Mutating an antibody against a cyanobacterial alpha/beta hydrolase

The target is an alpha/beta hydrolase from Cyanophyceae, possibly a single domain of it: MSQNLSDGERSRLGRVNLDAFFSHLNFLVDNPEAIETIPDNSTVVYQGTGDLWVDAQNANLAAQAIVNGENVHLLYLSDFP

The starting antibody Fv, numbered sequentially along each chain, is: VH: EVQLVQSGPELKKPGASVKVSCKASGYTLTYVLFNWVRQAPGQGLEWMGWIFTVGSPLTYADDFKGRFVFSLDTSVSTAYLQISSLKAEDTAVYYCERIRQTENWGQGTLVTVSS VL: DIQVTQSPSSLSASVGDRVTITCITSTDISNKLNWYQQKPGKVPKLLISGGSTLQPGVPSRFSGSGSGTDFTLTISSLQPEDVATYYCLQKQNYSLTFGQGTKVEIK

Here is the predicted structure of the unmutated complex.
């Protein structure tokens, strides 16, 4: 992953992804069976955040996880409105 | 399943500092929220706050704003809790808890502050 | 901040007894409440998530009910291995609050 993000870009990446993360956790509280759709031992990476730049950065996170030997599971925010 | 391994027990004098580590083995640290929880001897569980891996946003519970600092070193998959200006009342077990889609707890780190 | 009131603070019961522990929150938290068991010298263990969802490997004698502000953990038939302290945790907006705990002992 590139380490050349400005402080503003890092904050944007963090805020958008944190909001997606909390939305996903809240969805799982209300829909506990949905955990079965996420492969065991996978690294979840969000897409469809509404911020195209963040989506691109998340694609880079997914690529880095693959290089590190992890199974990546892409999760679209539309799947847990 | 990933284990969280915390650093060993600490014996400190008042005024010193301590840094507790919490290592998540086996994964890139993406989309992980680390909670820190304190338990003083004979007392209940107390939420201290969290830090998120992407972009490192964080929050501290009101009672833990000040001398308590959360940080991450993603190159070694490790979250840290640093406590400065230690007081006797900081004597407690400090737990880290990892939240993804499920949750995992570290084994706890006893910090003892005694003159 | 959301306040959580857990009761009782301790109880003593016989093997086979039905045990009930309650948590009441200062505001509506929907179903965003977890129950934890902590045995002496051990890390907390998640028993119930979302108010009522039993975690894998947790005996079926444990159940959770309630939503909004009033939540209950029930042990239908207390066993010796259930001696522990139990905590609820509200997770609304991920600004968390533990209940003060309930110590359960065998008479």
């Amino acid at each position: 992953m590139s380490q050349n993000l400005s402080d503003g870009e890092r904050s944007r990446l963090g805020r958008v992804n944190l909001d997606a993360f909390f939305s996903h956790l809240n969805f799982l509280v209300d829909n506990p069976e949905a955990i079965e759709t996420i492969p065991d031992n996978s690294t979840v990476v969000y897409q469809g955040t509404g911020d195209l730049w963040v989506d691109a950065q998340n694609a880079n996170l997914a690529a880095q996880a693959i290089v590190n030997g992890e199974n990546v599971h892409l999760l679209y925010l539309s799947d847990f409105p | 399943e990933v284990q969280l391994v915390q650093s060993g027990p600490e014996l400190k004098k008042p005024g010193a500092s301590v840094k507790v580590s919490c290592k998540a083995s086996g994964y890139t640290l993406t989309y992980v929220l680390f909670n820190w929880v304190r338990q003083a001897p004979g007392q209940g569980l107390e939420w201290m706050g969290w830090i998120f891996t992407v972009g490192s946003p964080l929050t501290y519970a009101d009672d833990f704003k000040g001398r308590f600092v959360f940080s991450l070193d993603t190159s070694v998959s490790t979250a840290y809790l640093q406590i400065s200006s230690l007081k006797a009342e900081d004597t407690a077990v400090y737990y880290c808890e990892r939240i993804r889609q499920t949750e995992n707890w570290g084994q706890g780190t006893l910090v003892t502050v005694s003159s | 901040d959301i306040q959580v009131t857990q009761s009782p603070s301790s109880l003593s019961a016989s093997v086979g007894d039905r045990v009930t522990i309650t948590c009441i929150t200062s505001t509506d938290i929907s179903n965003k409440l977890n129950w934890y068991q902590q045995k002496p010298g051990k890390v907390p263990k998640l028993l119930i998530s979302g108010g009522s969802t039993l975690q894998p490997g947790v005996p079926s004698r444990f159940s959770g009910s309630g939503s909004g502000t009033d939540f209950t953990l029930t042990i239908s038939s207390l066993q010796p291995e259930d001696v522990a302290t139990y905590y609820c945790l509200q997770k609304q907006n991920y600004s968390l609050t533990f209940g003060q705990g309930t110590k359960v002992e065998i008479k």

All structures and binding effects here are computed and would need confirming by experiment.

Problem: What is the expected binding outcome of Y to K at VL position 94?

Solution: Probably unchanged binding, so the parent stays. In CDR-L3, Y94 lies against target F22 and L25. Lysine keeps F22, trades L25 for L18 and forms a salt bridge with D19, while VH T102 reaches target I35. Gains and losses seem to cancel.

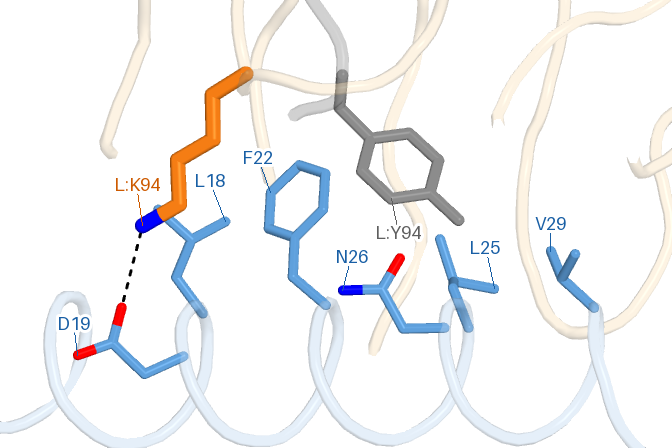
VL Y94K near target L18, D19, F22 and L25, with the old side chain gray, the new one orange and the target blue. Throughout, dashed lines are the polar contacts of just the one model drawn; the text counts only contacts that most of the models share.

Problem: How would Y to L at VH position 31 change engagement with the target?

Solution: It is predicted to strengthen engagement, and this mutant becomes the parent. Leucine, in CDR-H1, gives up tyrosine's hydrogen bonds to target N17 and N58 and its contact with V44, but still packs against N17, V45 and Y46. The smaller side chain may let neighboring loops settle: VH Y27 reaches target N41, VH I99 meets F21, and VH R100 bonds to the P39 backbone, although VH Q101 leaves H24 and L28.

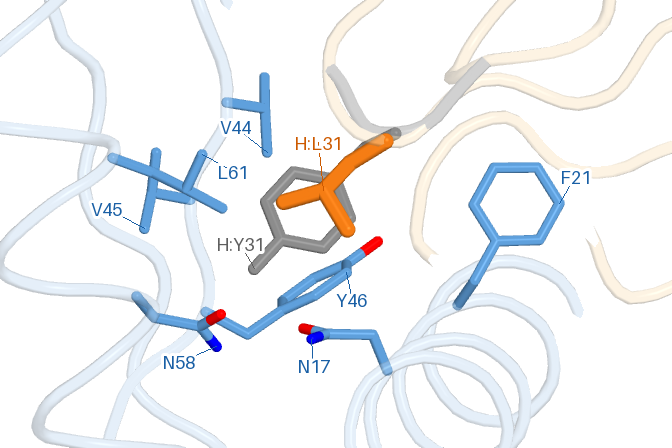
VH Y31L with target N17, V44, V45, Y46 and N58.

Problem: Is V to W at VH position 54 deleterious to binding?

Solution: Yes, severely so in the prediction. In CDR-H2, V54 rests on L13 of a target helix. Tryptophan adds G14, N17 and L61, so lost contact is not the explanation. The large ring may fit poorly.

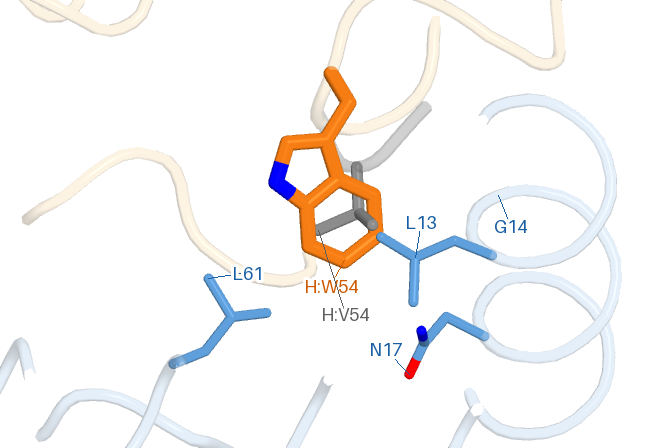
VH V54W with target L13, G14, N17 and L61.

Problem: Does V to N at VH position 54 bring stronger binding than the parent's?

Solution: No, predicted binding weakens greatly, and no reliable complex emerges. Asparagine is near valine in size but polar, a poor partner for target L13. The site seems to need something both small and hydrophobic.

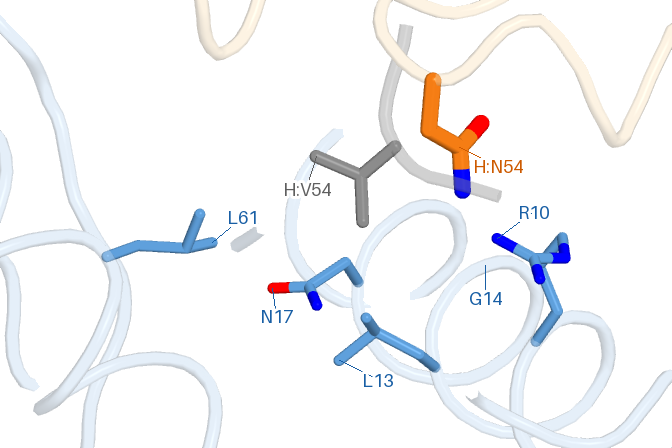
VH V54N overlaid on the parent's pose, near target L13 and N17.

Problem: Does R to M at VH position 100 weaken the interaction?

Solution: Yes, the modelled interaction is far weaker. From CDR-H3, R100 hydrogen-bonds to the backbone of target P39 and S42 and lies against V44. Methionine only grazes L25. It has no side-chain donors for backbone carbonyls, which probably costs the loop an anchor.

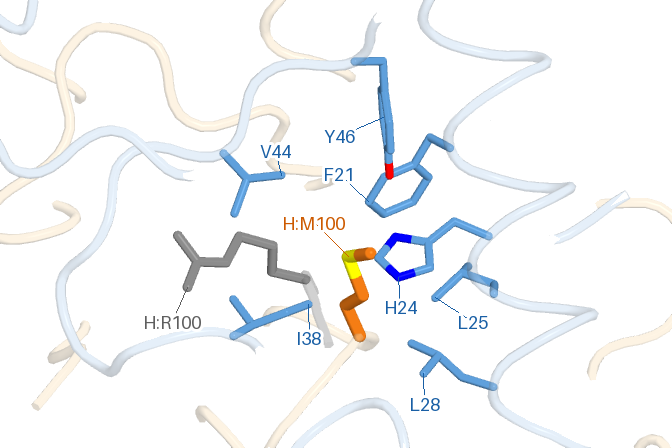
VH R100M with target L25, I38 and V44.

Problem: Would F to P at VH position 52 leave the antibody binding any differently?

Solution: Yes, much more weakly by prediction, with no dependable placement on the target. F52, in CDR-H2, covers target N17, L18 and F21. Proline cannot span that helical surface and may distort the loop.

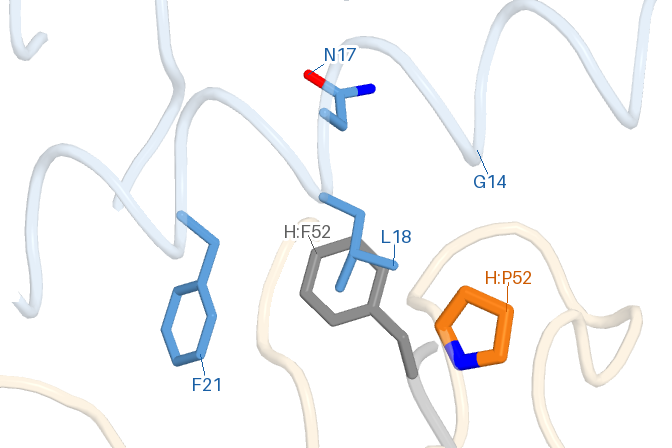
VH F52P with target N17, L18 and F21.

Problem: What is the expected binding outcome of F to R at VH position 52?

Solution: Probably much diminished binding, and the pose is uncertain. Arginine has the reach, but presumably pays heavily for bringing a charge against hydrophobic target L18 and F21.

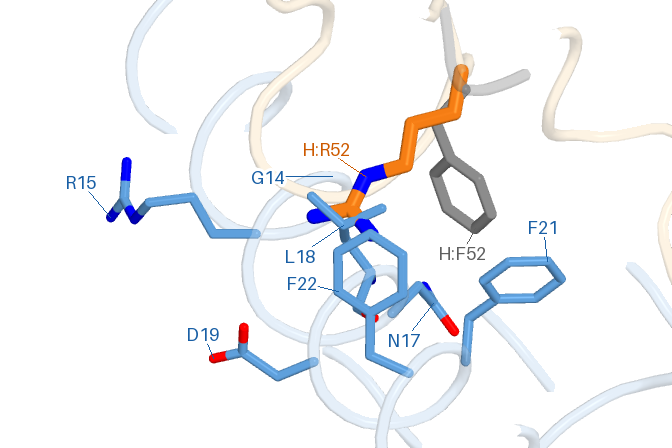
VH F52R overlaid on the parent's pose, near target N17, L18 and F21.

Problem: How would Y to E at VL position 94 change engagement with the target?

Solution: It strengthens computed engagement, and the mutation joins VH L31 in the new parent. Glutamate lets go of target L25, keeps F22 and forms a salt bridge with R15. VH R100 also adds a hydrogen bond to target S42. These gains apparently outweigh the repulsion from nearby target D19.

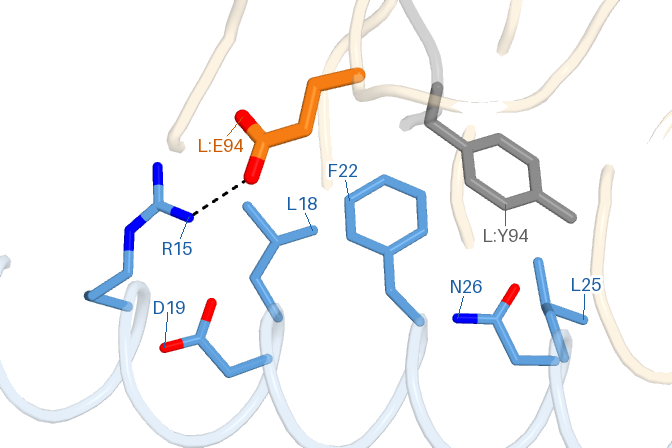
VL Y94E with target R15, D19, F22 and L25.

Problem: Is F to M at VH position 52 deleterious to binding?

Solution: Yes, the predicted loss is large. Methionine holds target N17 and L18 but misses F21, suggesting that a flexible hydrophobic chain cannot replace the ring. VH V54 picks up target N17, but CDR-H3 loses contacts with I38, P39 and V44.

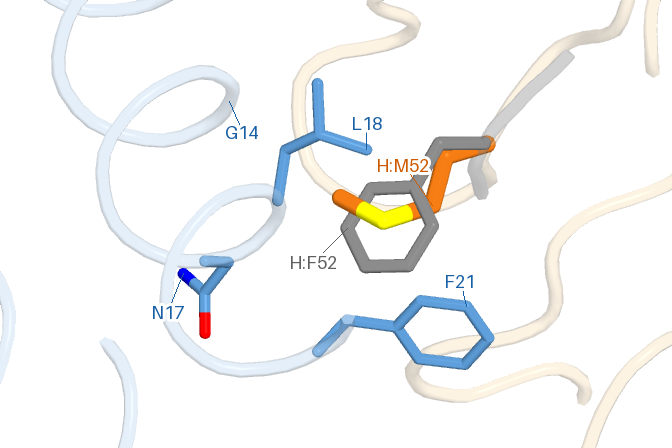
VH F52M with target N17, L18 and F21.

Problem: Does G to Y at VH position 55 bring stronger binding than the parent's?

Solution: No, modelled binding falls sharply. G55, in CDR-H2, only brushes target R10 and G14, whereas tyrosine packs on L5, R10 and L13. Other contacts rearrange, and VH Q101 loses its hydrogen bonds to target I38 and D40. Making room for a side chain may disturb the wider fit.

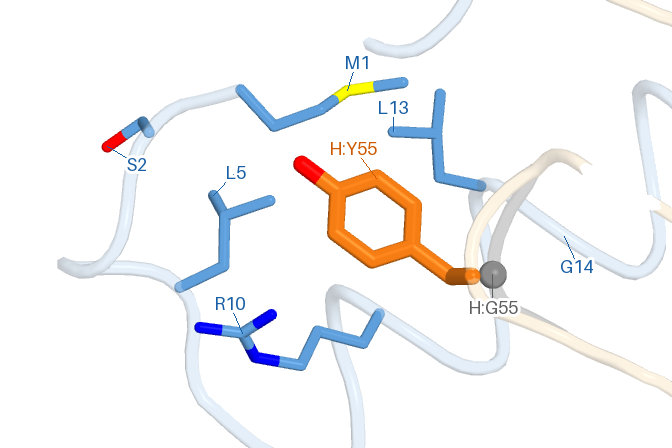
VH G55Y with target L5, R10, L13 and G14.

Problem: Does V to P at VH position 32 weaken the interaction?

Solution: Yes, it is predicted to weaken it greatly. V32 has only a glancing contact with target F21, and proline makes no lasting one. Yet the antibody shifts: VH Y27, T28 and P57 lose their packing on target N41, E70 and L18, respectively. Valine probably helps shape CDR-H1.

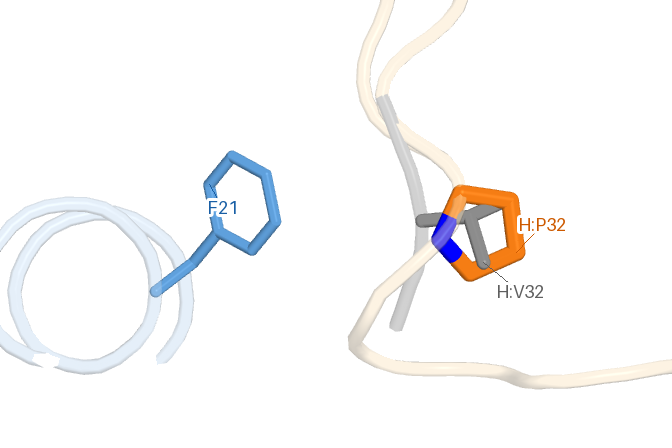
VH V32P with target F21.

Problem: Would L to Y at VH position 33 leave the antibody binding any differently?

Solution: Yes, far more weakly in the model, which finds no convincing pose. L33, in CDR-H1, nestles against target F21 and F22, where a longer ring with a polar tip probably has no room.

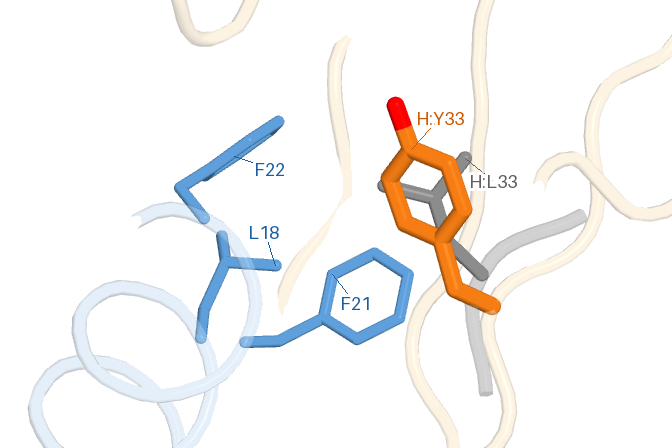
VH L33Y with target L18, F21 and F22.

Problem: What is the expected binding outcome of E to F at VL position 94?

Solution: Probably much diminished binding. Phenylalanine lies against target F22, L25 and N26, much as tyrosine did, but forfeits the R15 salt bridge. VH R100 also loses contacts with target P39, S42 and V44. Extra packing here seems a poor trade for that charge pair.

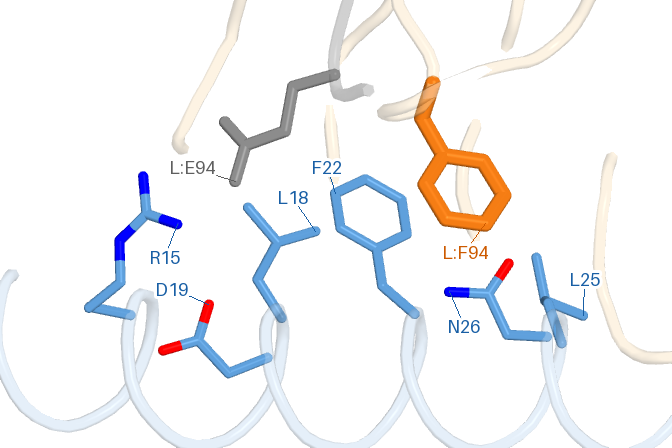
VL E94F with target R15, F22, L25 and N26.

Problem: How would G to K at VH position 55 change engagement with the target?

Solution: It greatly weakens predicted engagement, leaving no trustworthy pose. Glycine sits close to target R10 and G14, so lysine may bring both crowding and charge repulsion.

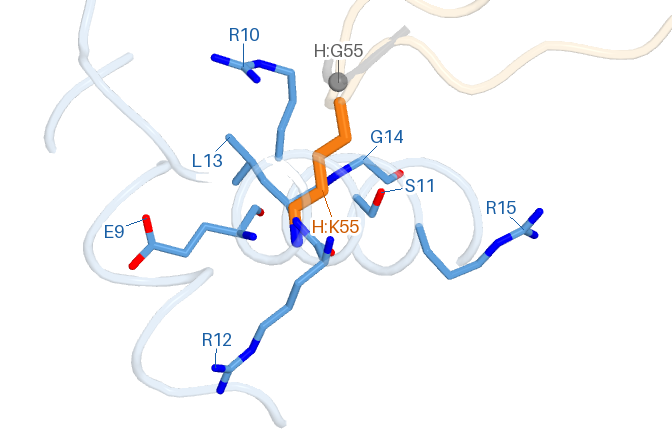
VH G55K overlaid on the parent's pose, near target R10, G14 and R15.

Problem: Is F to Y at VH position 52 deleterious to binding?

Solution: Yes, markedly so by computation. Tyrosine keeps target N17, L18 and F21 and even bonds to the N17 backbone, so local contacts do not explain the drop. The hydroxyl may nudge the interface, since VH T30, R100 and Q101 lose contacts with target T43, V44 and I38, respectively.

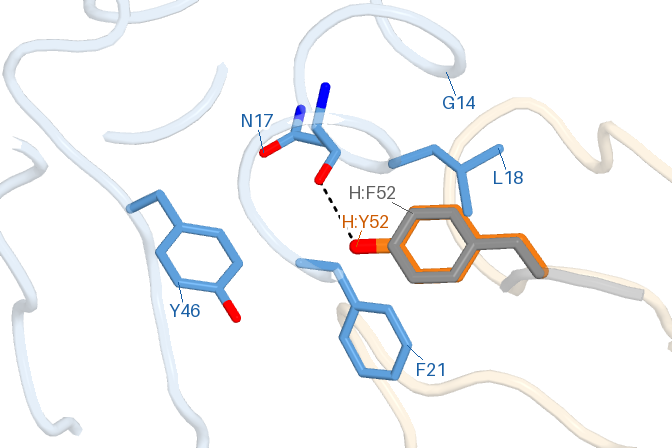
VH F52Y with target N17, L18 and F21.

Problem: Does G to D at VH position 55 bring stronger binding than the parent's?

Solution: No, predicted binding weakens, though less than with tyrosine or lysine. Aspartate packs against target R10 and forms a salt bridge with it. That may partly repay the cost of losing glycine's small size and backbone freedom.

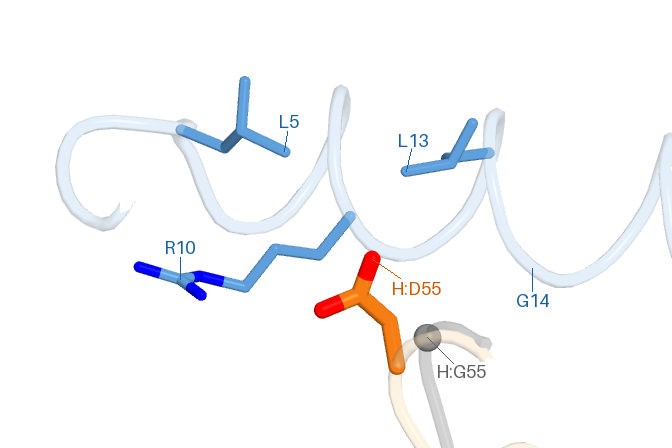
VH G55D with target R10, L13 and G14.

Problem: Does P to K at VH position 57 weaken the interaction?

Solution: Yes, drastically in the prediction, and the complex cannot be placed reliably. P57, in CDR-H2, sits against target G14 and L18. Lysine likely spoils this compact fit while bringing positive charge near target R15.

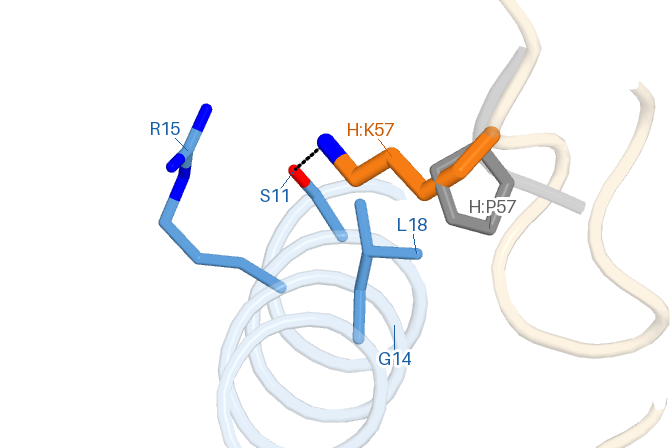
VH P57K with target G14, R15 and L18.

Problem: Would N to I at VL position 31 leave the antibody binding any differently?

Solution: Yes, it is expected to bind more weakly. In CDR-L1, N31 hydrogen-bonds to target D30, which isoleucine's side chain cannot do, and the new residue finds no stable partner. VL T53 and K91 gain contacts with target V29 and F22, apparently too little to compensate, while CDR-H3 rearranges and loses contacts with I38 and V44.

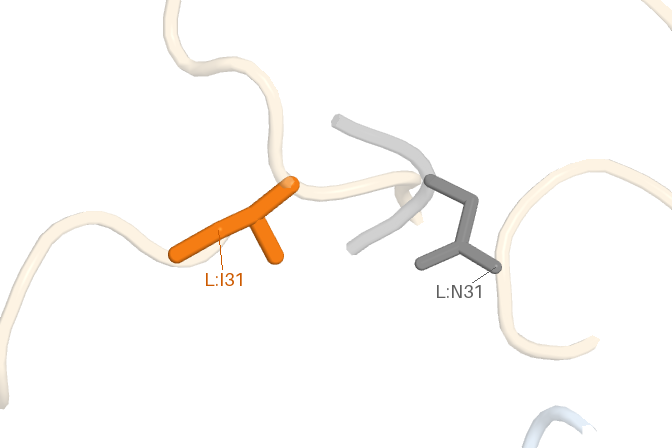
VL N31I, with the parent overlaid on the mutant's pose and no target residue near enough to draw.

The best design carries Y to L at VH position 31 and Y to E at VL position 94. It is predicted to bind far better than the starting antibody, with a confidently modelled interface.

Its sequence is: VH: EVQLVQSGPELKKPGASVKVSCKASGYTLTLVLFNWVRQAPGQGLEWMGWIFTVGSPLTYADDFKGRFVFSLDTSVSTAYLQISSLKAEDTAVYYCERIRQTENWGQGTLVTVSS VL: DIQVTQSPSSLSASVGDRVTITCITSTDISNKLNWYQQKPGKVPKLLISGGSTLQPGVPSRFSGSGSGTDFTLTISSLQPEDVATYYCLQKQNESLTFGQGTKVEIK

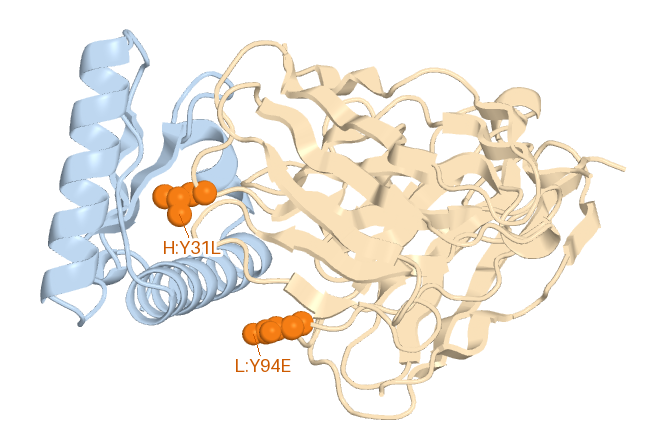
The final complex, with the target pale blue, the antibody pale orange, and VH L31 and VL E94 as orange spheres.

For this target, the predictions favor closely fitted hydrophobic side chains along the helical face running through L13, L18, F21, F22 and L25. VH supplies them with a compact L33, a plain aromatic F52, a small V54 and a rigid P57, alongside W50 and I99, which were not varied. At VH position 31, leucine suits the space between the target's helix and strand better than tyrosine.

Around that core, the predictions favor specific polar partners: arginine at VH position 100 for the backbone of target P39 and S42, glutamate at VL position 94 for target R15, and asparagine at VL position 31 for target D30. VH V32 and G55 are best kept, probably for loop shape and clearance.

They disfavor extra bulk or polarity on the hydrophobic face, proline at VH positions 32 and 52, and lysine at VH positions 55 and 57, near the target's arginines. An added contact, even a hydrogen bond or salt bridge, does not by itself improve predicted binding.